# Nanobody substitutions at a transposase interface

The target is a transposase from Bacillales, or possibly one domain of it. Its site combines helical surfaces with an adjoining loop, and the binder is a 123-residue nanobody (VHH).

Target sequence: MKNHVYQNGRLIQTNKKFSALKQKQKEWITNELRQRYISAINHPHVKLNPKKRDQILDEVYDLIEGKEIWIPYGEVKRHYFSKIPSFIRKNKKMMQEEIKGES

Starting nanobody: DVQLVESGGGLVQAGGSLRLSCAASGFTFSRYPMYWGRQAPGKGREWVSGISADSDYIYYASSVKGRFTISRDNAKNTLYLQMNNLKPEDTALYYCATPPNGFYSDTDLRFYWGQGTQVTVSS

Folding the sequences together gives this model.
Amino acid sequence: MKNHVYQNGRLIQTNKKFSALKQKQKEWITNELRQRYISAINHPHVKLNPKKRDQILDEVYDLIEGKEIWIPYGEVKRHYFSKIPSFIRKNKKMMQEEIKGES
Amino acid sequence: DVQLVESGGGLVQAGGSLRLSCAASGFTFSRYPMYWGRQAPGKGREWVSGISADSDYIYYASSVKGRFTISRDNAKNTLYLQMNNLKPEDTALYYCATPPNGFYSDTDLRFYWGQGTQVTVSS
């Protein structure tokens, strides 16, 4: 069967898209990425350097494998990179609102 | 429970120096960014400086850049602010802050703030 391999006695779809995950799995993965990314930045509009950015992806992917959730690494990477602008906007909004009512 | 306790404030002459400390407990300090904020009399609170969990990213407000130095010691769960060449306009209540556990979802995140330490700079 094209786009499948056996791994540990299980038939695994090699071309599985992130969108094909269960909704709770997608939410959990996004939350783990967001928490780590925002916790690593300390300033509105700061992007993480590639080394730290990629370390976060690798940490989250290890958690995904530990839960035995099958999804290709490249699909999680694509999703993660697409969400980074939203993580930066969330951090900016959070910091601005924390002092908004103090004037 | 998250607890942040600032110390090291006091009265100092303009041009002097102070070193603030923030002792943290109740969360995994080494995993979260830390911030200094301040509130001068009759003014709103403002961000002063921030530092990432591993100290790779450091931010200063333009009014303090070159005079203040933020640092952290993750082994001691302590945040620092070295303040040099102090000016009367630096007079404020200084707070440390962090949003531990606040980044789990798209819901609202909360910062925890210490009670603050007073810095008064006389001319």

Numbering is sequential along each chain and follows no antibody scheme. All structures and binding effects come from computation rather than experiment.

Initially, the nanobody's CDR2 lies along the target loop from Asn42 to Asn49. CDR3 reaches the target helices around Gln35 and Met94, while framework residues cover target Met95, Glu98 and Ile99. Each step modifies the parent, meaning the best design so far.

## CDR2 and CDR3 across the site

Step 1 combines Y32R, I58L and F111V. Binder Phe111 rests against target Met94 and Glu98, whereas Tyr32 only grazes target Gln35 and Ser39, and Ile58 grazes Asn42. Predicted affinity falls, and the parent stays. The variant cannot be placed reliably; one possible cause is that valine covers less of the helix than an aromatic ring does.

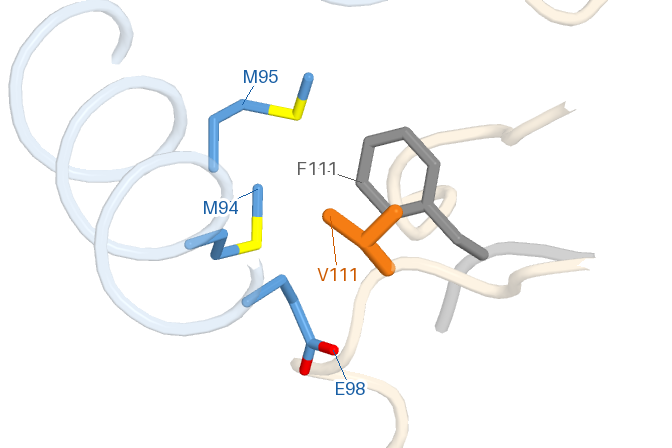
F111V is shown with the old side chain in gray, the new one in orange, and target Met94, Met95 and Glu98 in blue. Throughout, dashed lines are the polar contacts of just the one model drawn; the text counts only contacts that most of the models share.

Step 2 makes A53P and T107G, at residues that brush target Ser39 and Lys90, respectively. The pair is predicted to be tolerated without benefit and is not kept. Pro53 settles against Ser39 and binder Arg110 gains a salt bridge to target Glu98, but CDR3 loses contacts with target Asn31 and Lys90, perhaps cancelling the gains.

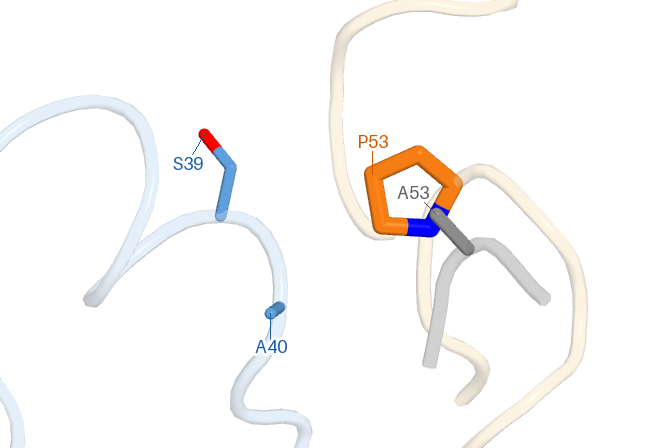
A53P is shown with target Ser39 and Ala40.

Step 3 introduces F103L, T107I and F111T. Binder Phe103 lies against target Gln35, Ile38 and Met94, Thr107 skims Lys90, and Phe111 covers Met94 and Glu98. The predicted effect is negative, and the set is dropped. No dependable binding geometry emerges, plausibly because two large nonpolar rings are lost together.

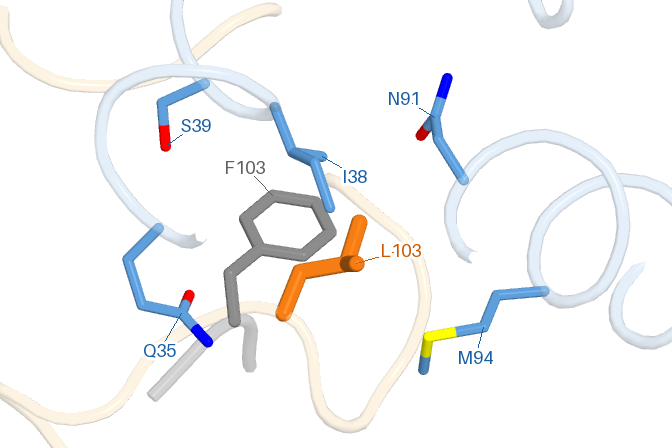
F103L is shown with target Gln35, Ile38, Ser39, Asn91 and Met94.

Step 4 pairs A53P with D56E in CDR2. Ala53 lightly touches target Ser39, and Asp56 has no stable partner. Predicted affinity rises, making this the parent. Pro53 meets target Ala40, Glu56 hydrogen-bonds to target Asn49, and binder Tyr104 moves from target Asn31 and Gln35 to Ile38 and Asn91. Glutamate's extra methylene probably supplies the reach to Asn49, although neither substitution is tested alone.

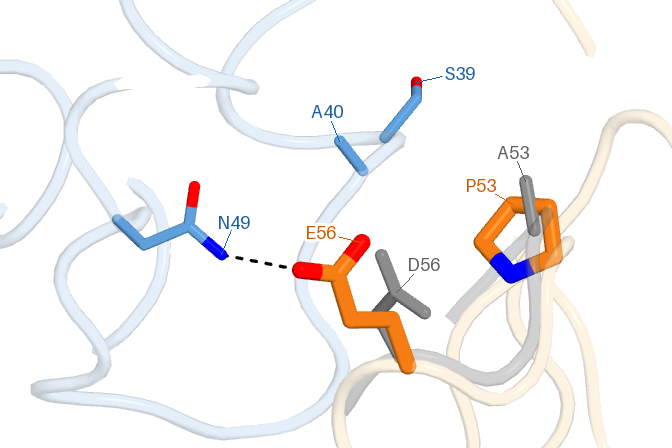
A53P and D56E are shown with target Ser39, Ala40 and Asn49.

Step 5 applies I51Y and S105Y. Both original residues make only glancing contact, Ile51 with target Asn42 and Ser105 with target Asn31, Arg34 and Gln35. The pair is predicted to be severely damaging and is discarded. Tyr105 packs against Gln35, but binder Pro33, Pro53 and Tyr57 lose their packing with target Ser39, Ala40 and Leu48, respectively. The added bulk may displace CDR1 and CDR2.

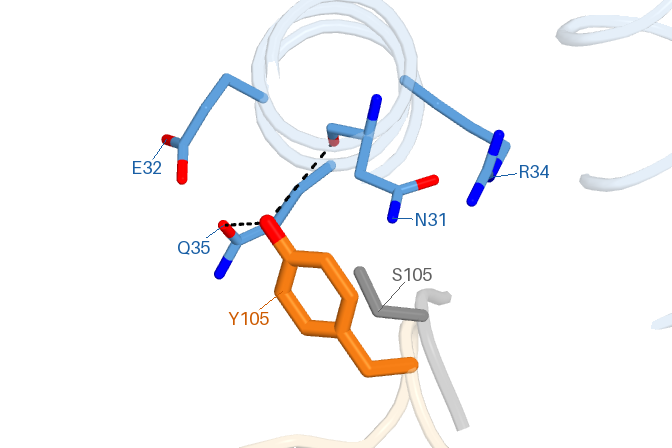
S105Y is shown with target Asn31, Glu32, Arg34 and Gln35.

## CDR3 and the target helices

Step 6 makes S52T and R110I. Binder Ser52 grazes target Ala40 and Asn42, while Arg110 forms salt bridges with target Glu98 and Glu102 and a hydrogen bond to the Glu98 backbone. Predicted affinity falls sharply, so the parent stands. The new contacts are uncertain. Isoleucine cannot pair with these acidic residues, though a branched threonine might also disturb CDR2.

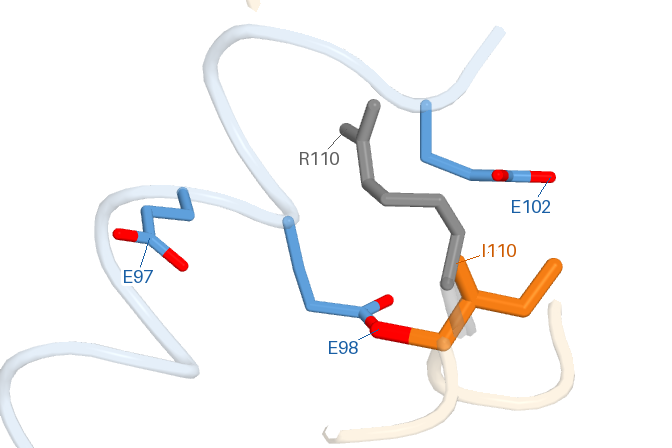
R110I is shown with target Glu97, Glu98 and Glu102.

Step 7 alters CDR3 with P99L, P100A and G102P. Neither proline contacts the target consistently, and Gly102 just reaches target Gln35. The combination is predicted to improve binding and becomes the parent. The nanobody shifts, and Leu99 packs against target Met94. Binder Glu56 and Asp108 gain salt bridges to target Lys52 and Arg34, respectively, while binder Phe103 and Tyr104 lose contacts. Leucine suits the nonpolar methionine, but redistributing prolines probably also reshapes the loop, so the credit belongs to the set.

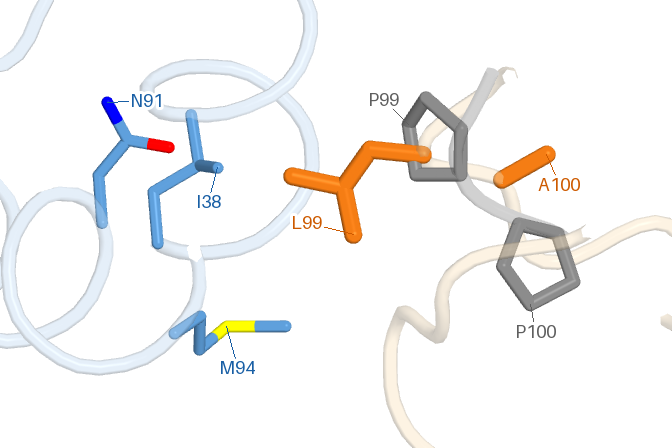
P99L and P100A are shown with target Ile38, Asn91 and Met94.

Step 8 combines L99P, Y104S and T107S. Binder Leu99 sits on target Met94, Tyr104 now lacks a lasting contact, and the Thr107 backbone hydrogen-bonds to target Gln35. The predicted effect is strongly negative, and none is retained. Pro99 scarcely reaches Met94, Ser107 loses the hydrogen bond, and the salt bridge to target Lys52 disappears. Restoring proline may partly undo the preceding rearrangement.

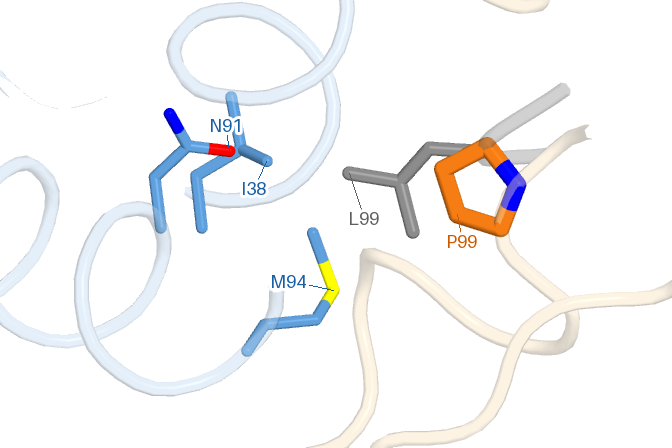
L99P is shown with target Ile38, Asn91 and Met94.

Step 9 introduces P53A, T107S and D108E. Binder Pro53 covers target Ser39 and Ala40, Thr107 bonds to Gln35, and Asp108 forms salt bridges with target Arg34 and Lys90. The set is predicted to impair binding and is not adopted. Ser107 keeps the backbone bond, but Ala53 loses its packing and Glu108 forms neither bridge. Charge alone seems insufficient to preserve those bridges, and losing the proline ring may add to the cost.

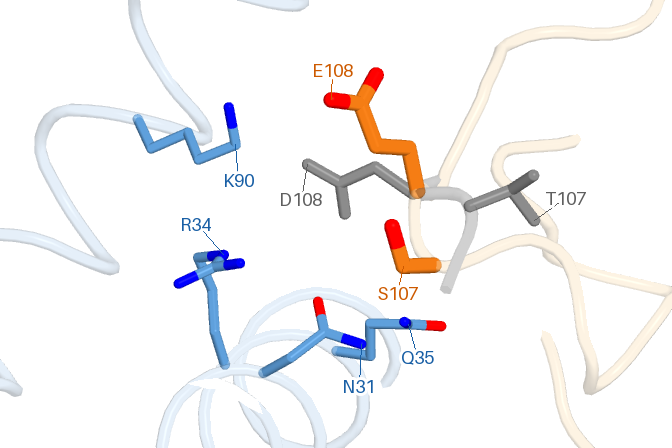
D108E and T107S are shown with target Asn31, Arg34, Gln35 and Lys90.

## The target's Asn42 loop and Gln35 surface

Step 10 makes R31K and Y59V. Binder Arg31 brushes target Ser39, and Tyr59 leans on target His43. Predicted affinity is essentially unchanged, and the parent remains. Both contacts survive, although binder Tyr57 loses its packing with target Lys52. The His43 contact apparently does not require an aromatic partner.

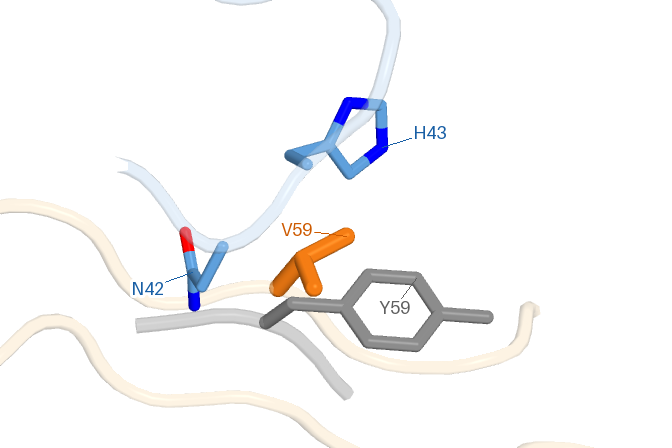
Y59V is shown with target Asn42 and His43.

Step 11 pairs I58L with Y104G. Binder Ile58 lightly touches target Asn42, and Tyr104 has no regular partner. The pair is predicted to be advantageous and is carried forward. The contacts do not change and so offer no explanation. Glycine might let CDR3 bend more easily, but its effect cannot be separated from that of Leu58.

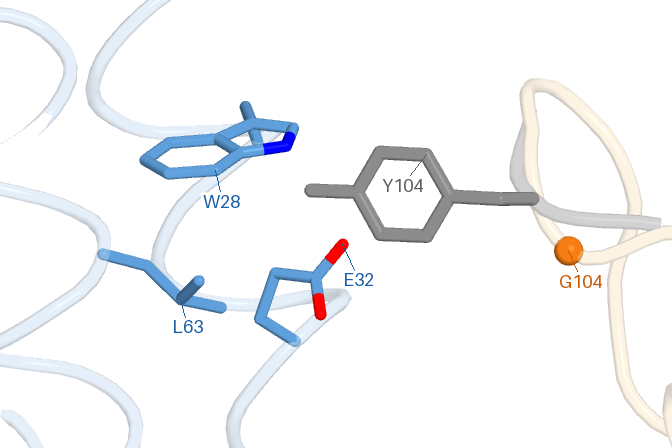
Y104G is shown with target Trp28, Glu32 and Leu63.

Step 12 applies L58I and D108G. Binder Leu58 skims target Asn42, and Asp108 now hydrogen-bonds to target Gln35. Predicted affinity falls, leaving the parent in place. Gly108 only grazes Gln35, and binder Thr107 also loses its backbone bond there. Aspartate may help hold this stretch against the helix, though the reversal at position 58 could contribute.

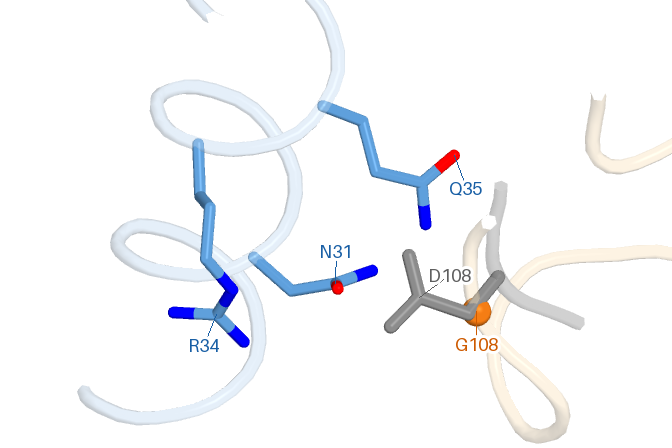
D108G is shown with target Asn31, Arg34 and Gln35.

Step 13 combines Y59K and D108N, at residues that pack against target His43 and bond to target Gln35, respectively. The pair is predicted to impair binding greatly and is dropped. With no reliable model of the complex, the cause is uncertain. Both substitutions make the binder more positive, which may suit this lysine-rich target poorly.

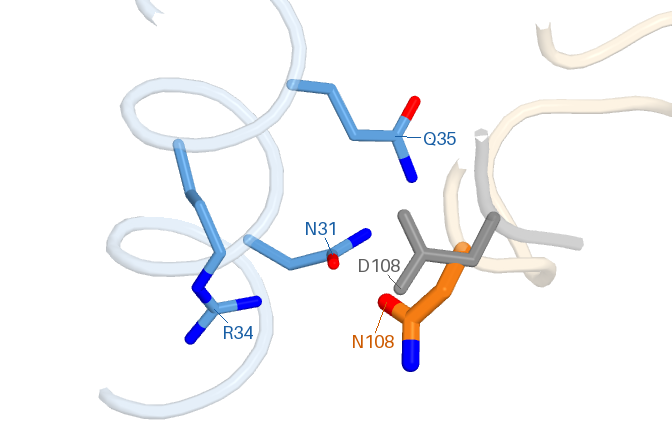
D108N is shown with target Asn31, Arg34 and Gln35.

Step 14 makes L58E and L109I. Binder Leu58 has marginal contact with target Asn42, while Leu109 nestles against target Gln35 and Ile38. Predicted affinity falls steeply, and the parent is kept. Ile109 exchanges Ile38 for target Met94, binder Leu99 loses Met94, and Asp108 loses its bond to Gln35. Branching nearer the backbone may upset this nonpolar cluster, and a charge at position 58 may carry its own penalty.

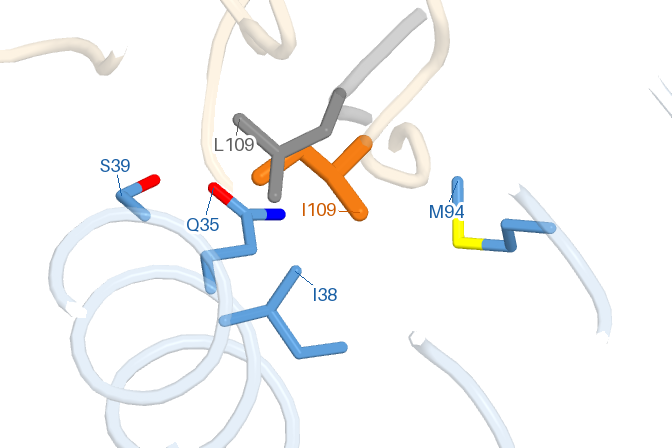
L109I is shown with target Gln35, Ile38, Ser39 and Met94.

Step 15 introduces G50N and F111Y. The binder's Gly50 backbone hydrogen-bonds to target Asn42, and Phe111 covers target Met94, Met95 and Glu98. The predicted effect is negative, so neither is kept. Tyr111 retains the ring's contacts and Asn50 adds interactions with Asn42, but binder Tyr35 loses its packing there. Crowding at Asn42, or a hydroxyl near the methionines, may outweigh the additions.

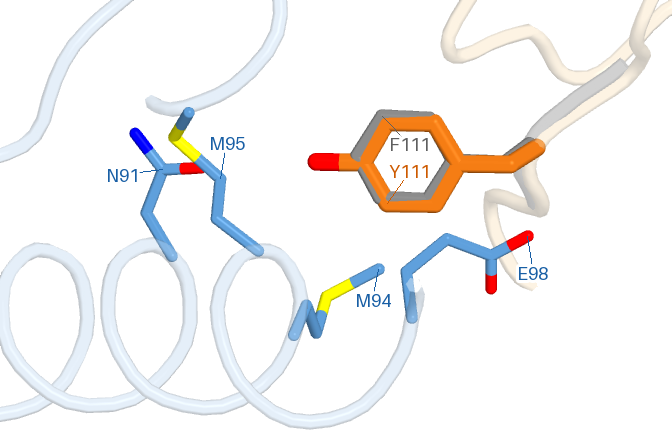
F111Y is shown with target Asn91, Met94, Met95 and Glu98.

Step 16 pairs I51D with D108N. Binder Ile51 grazes target Asn42, and Asp108 bonds to target Gln35. The pair is predicted to be damaging and is set aside. Asn108 loses the hydrogen bond, perhaps because an amide is a weaker acceptor than a carboxylate, and Asp51 may disturb the nanobody's own packing. The larger fall in step 13, which shares D108N, suggests that Y59K carries a cost there.

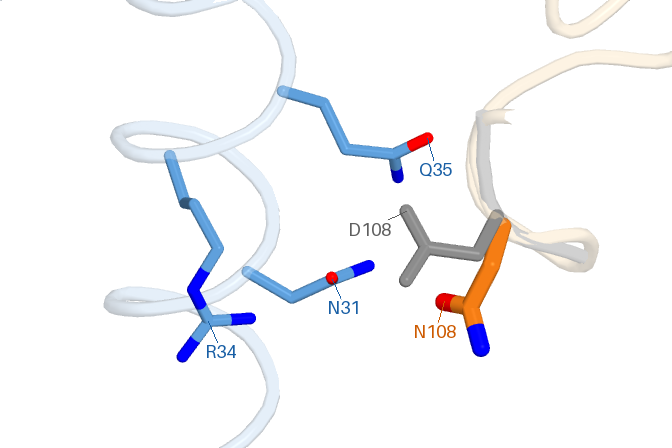
D108N is shown beside target Asn31, Arg34 and Gln35.

## The interface as a whole

The best design comes from step 11 and carries A53P, D56E, I58L, P99L, P100A, G102P and Y104G. It is predicted to bind far better than the starting nanobody, and its interface is modelled with confidence.

Final nanobody: DVQLVESGGGLVQAGGSLRLSCAASGFTFSRYPMYWGRQAPGKGREWVSGISPDSEYLYYASSVKGRFTISRDNAKNTLYLQMNNLKPEDTALYYCATLANPFGSDTDLRFYWGQGTQVTVSS

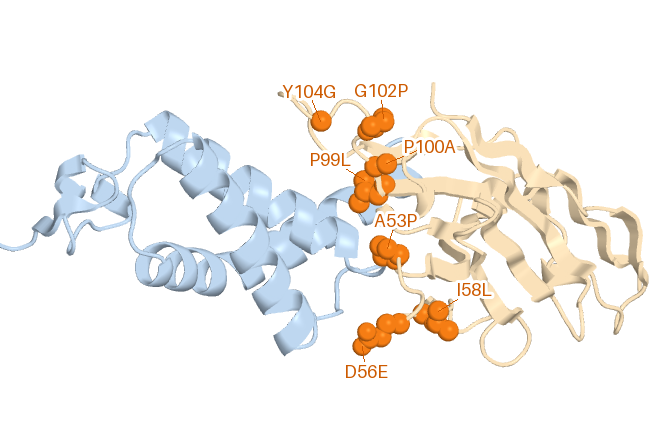
The final complex is shown with the target in pale blue, the binder in pale orange, and side chains that differ from the start as orange spheres.

Against the target helices, the predictions favor fitted nonpolar side chains: binder Leu99 on Met94, Phe111 across Met94, Met95 and Glu98, Leu109 on Ile38, and Pro53 on Ser39 and Ala40. They favor hydrogen-bonding partners for target Gln35, supplied by binder Asn101, Asp108 and the Thr107 backbone. Framework Trp47 and Trp113, never varied, complete the cover around target Glu98.

Along the target loop, the favored binder keeps a small Gly50 at Asn42 and a long acidic Glu56 at Asn49. Its unvaried Tyr57 lies on target Val46 and Leu48, and its Asp54 pairs with nearby target Lys52. Tyrosine or valine appears acceptable at binder position 59, and Leu58 and Gly104 are favored together despite little direct contact.

Although every substitution is tested in combination, the predictions argue against shrinking Phe111, restoring Pro99, replacing Asp108, Leu109 or Arg110, adding bulk at binder positions 50 and 51, or placing charges at 51, 58 and 59.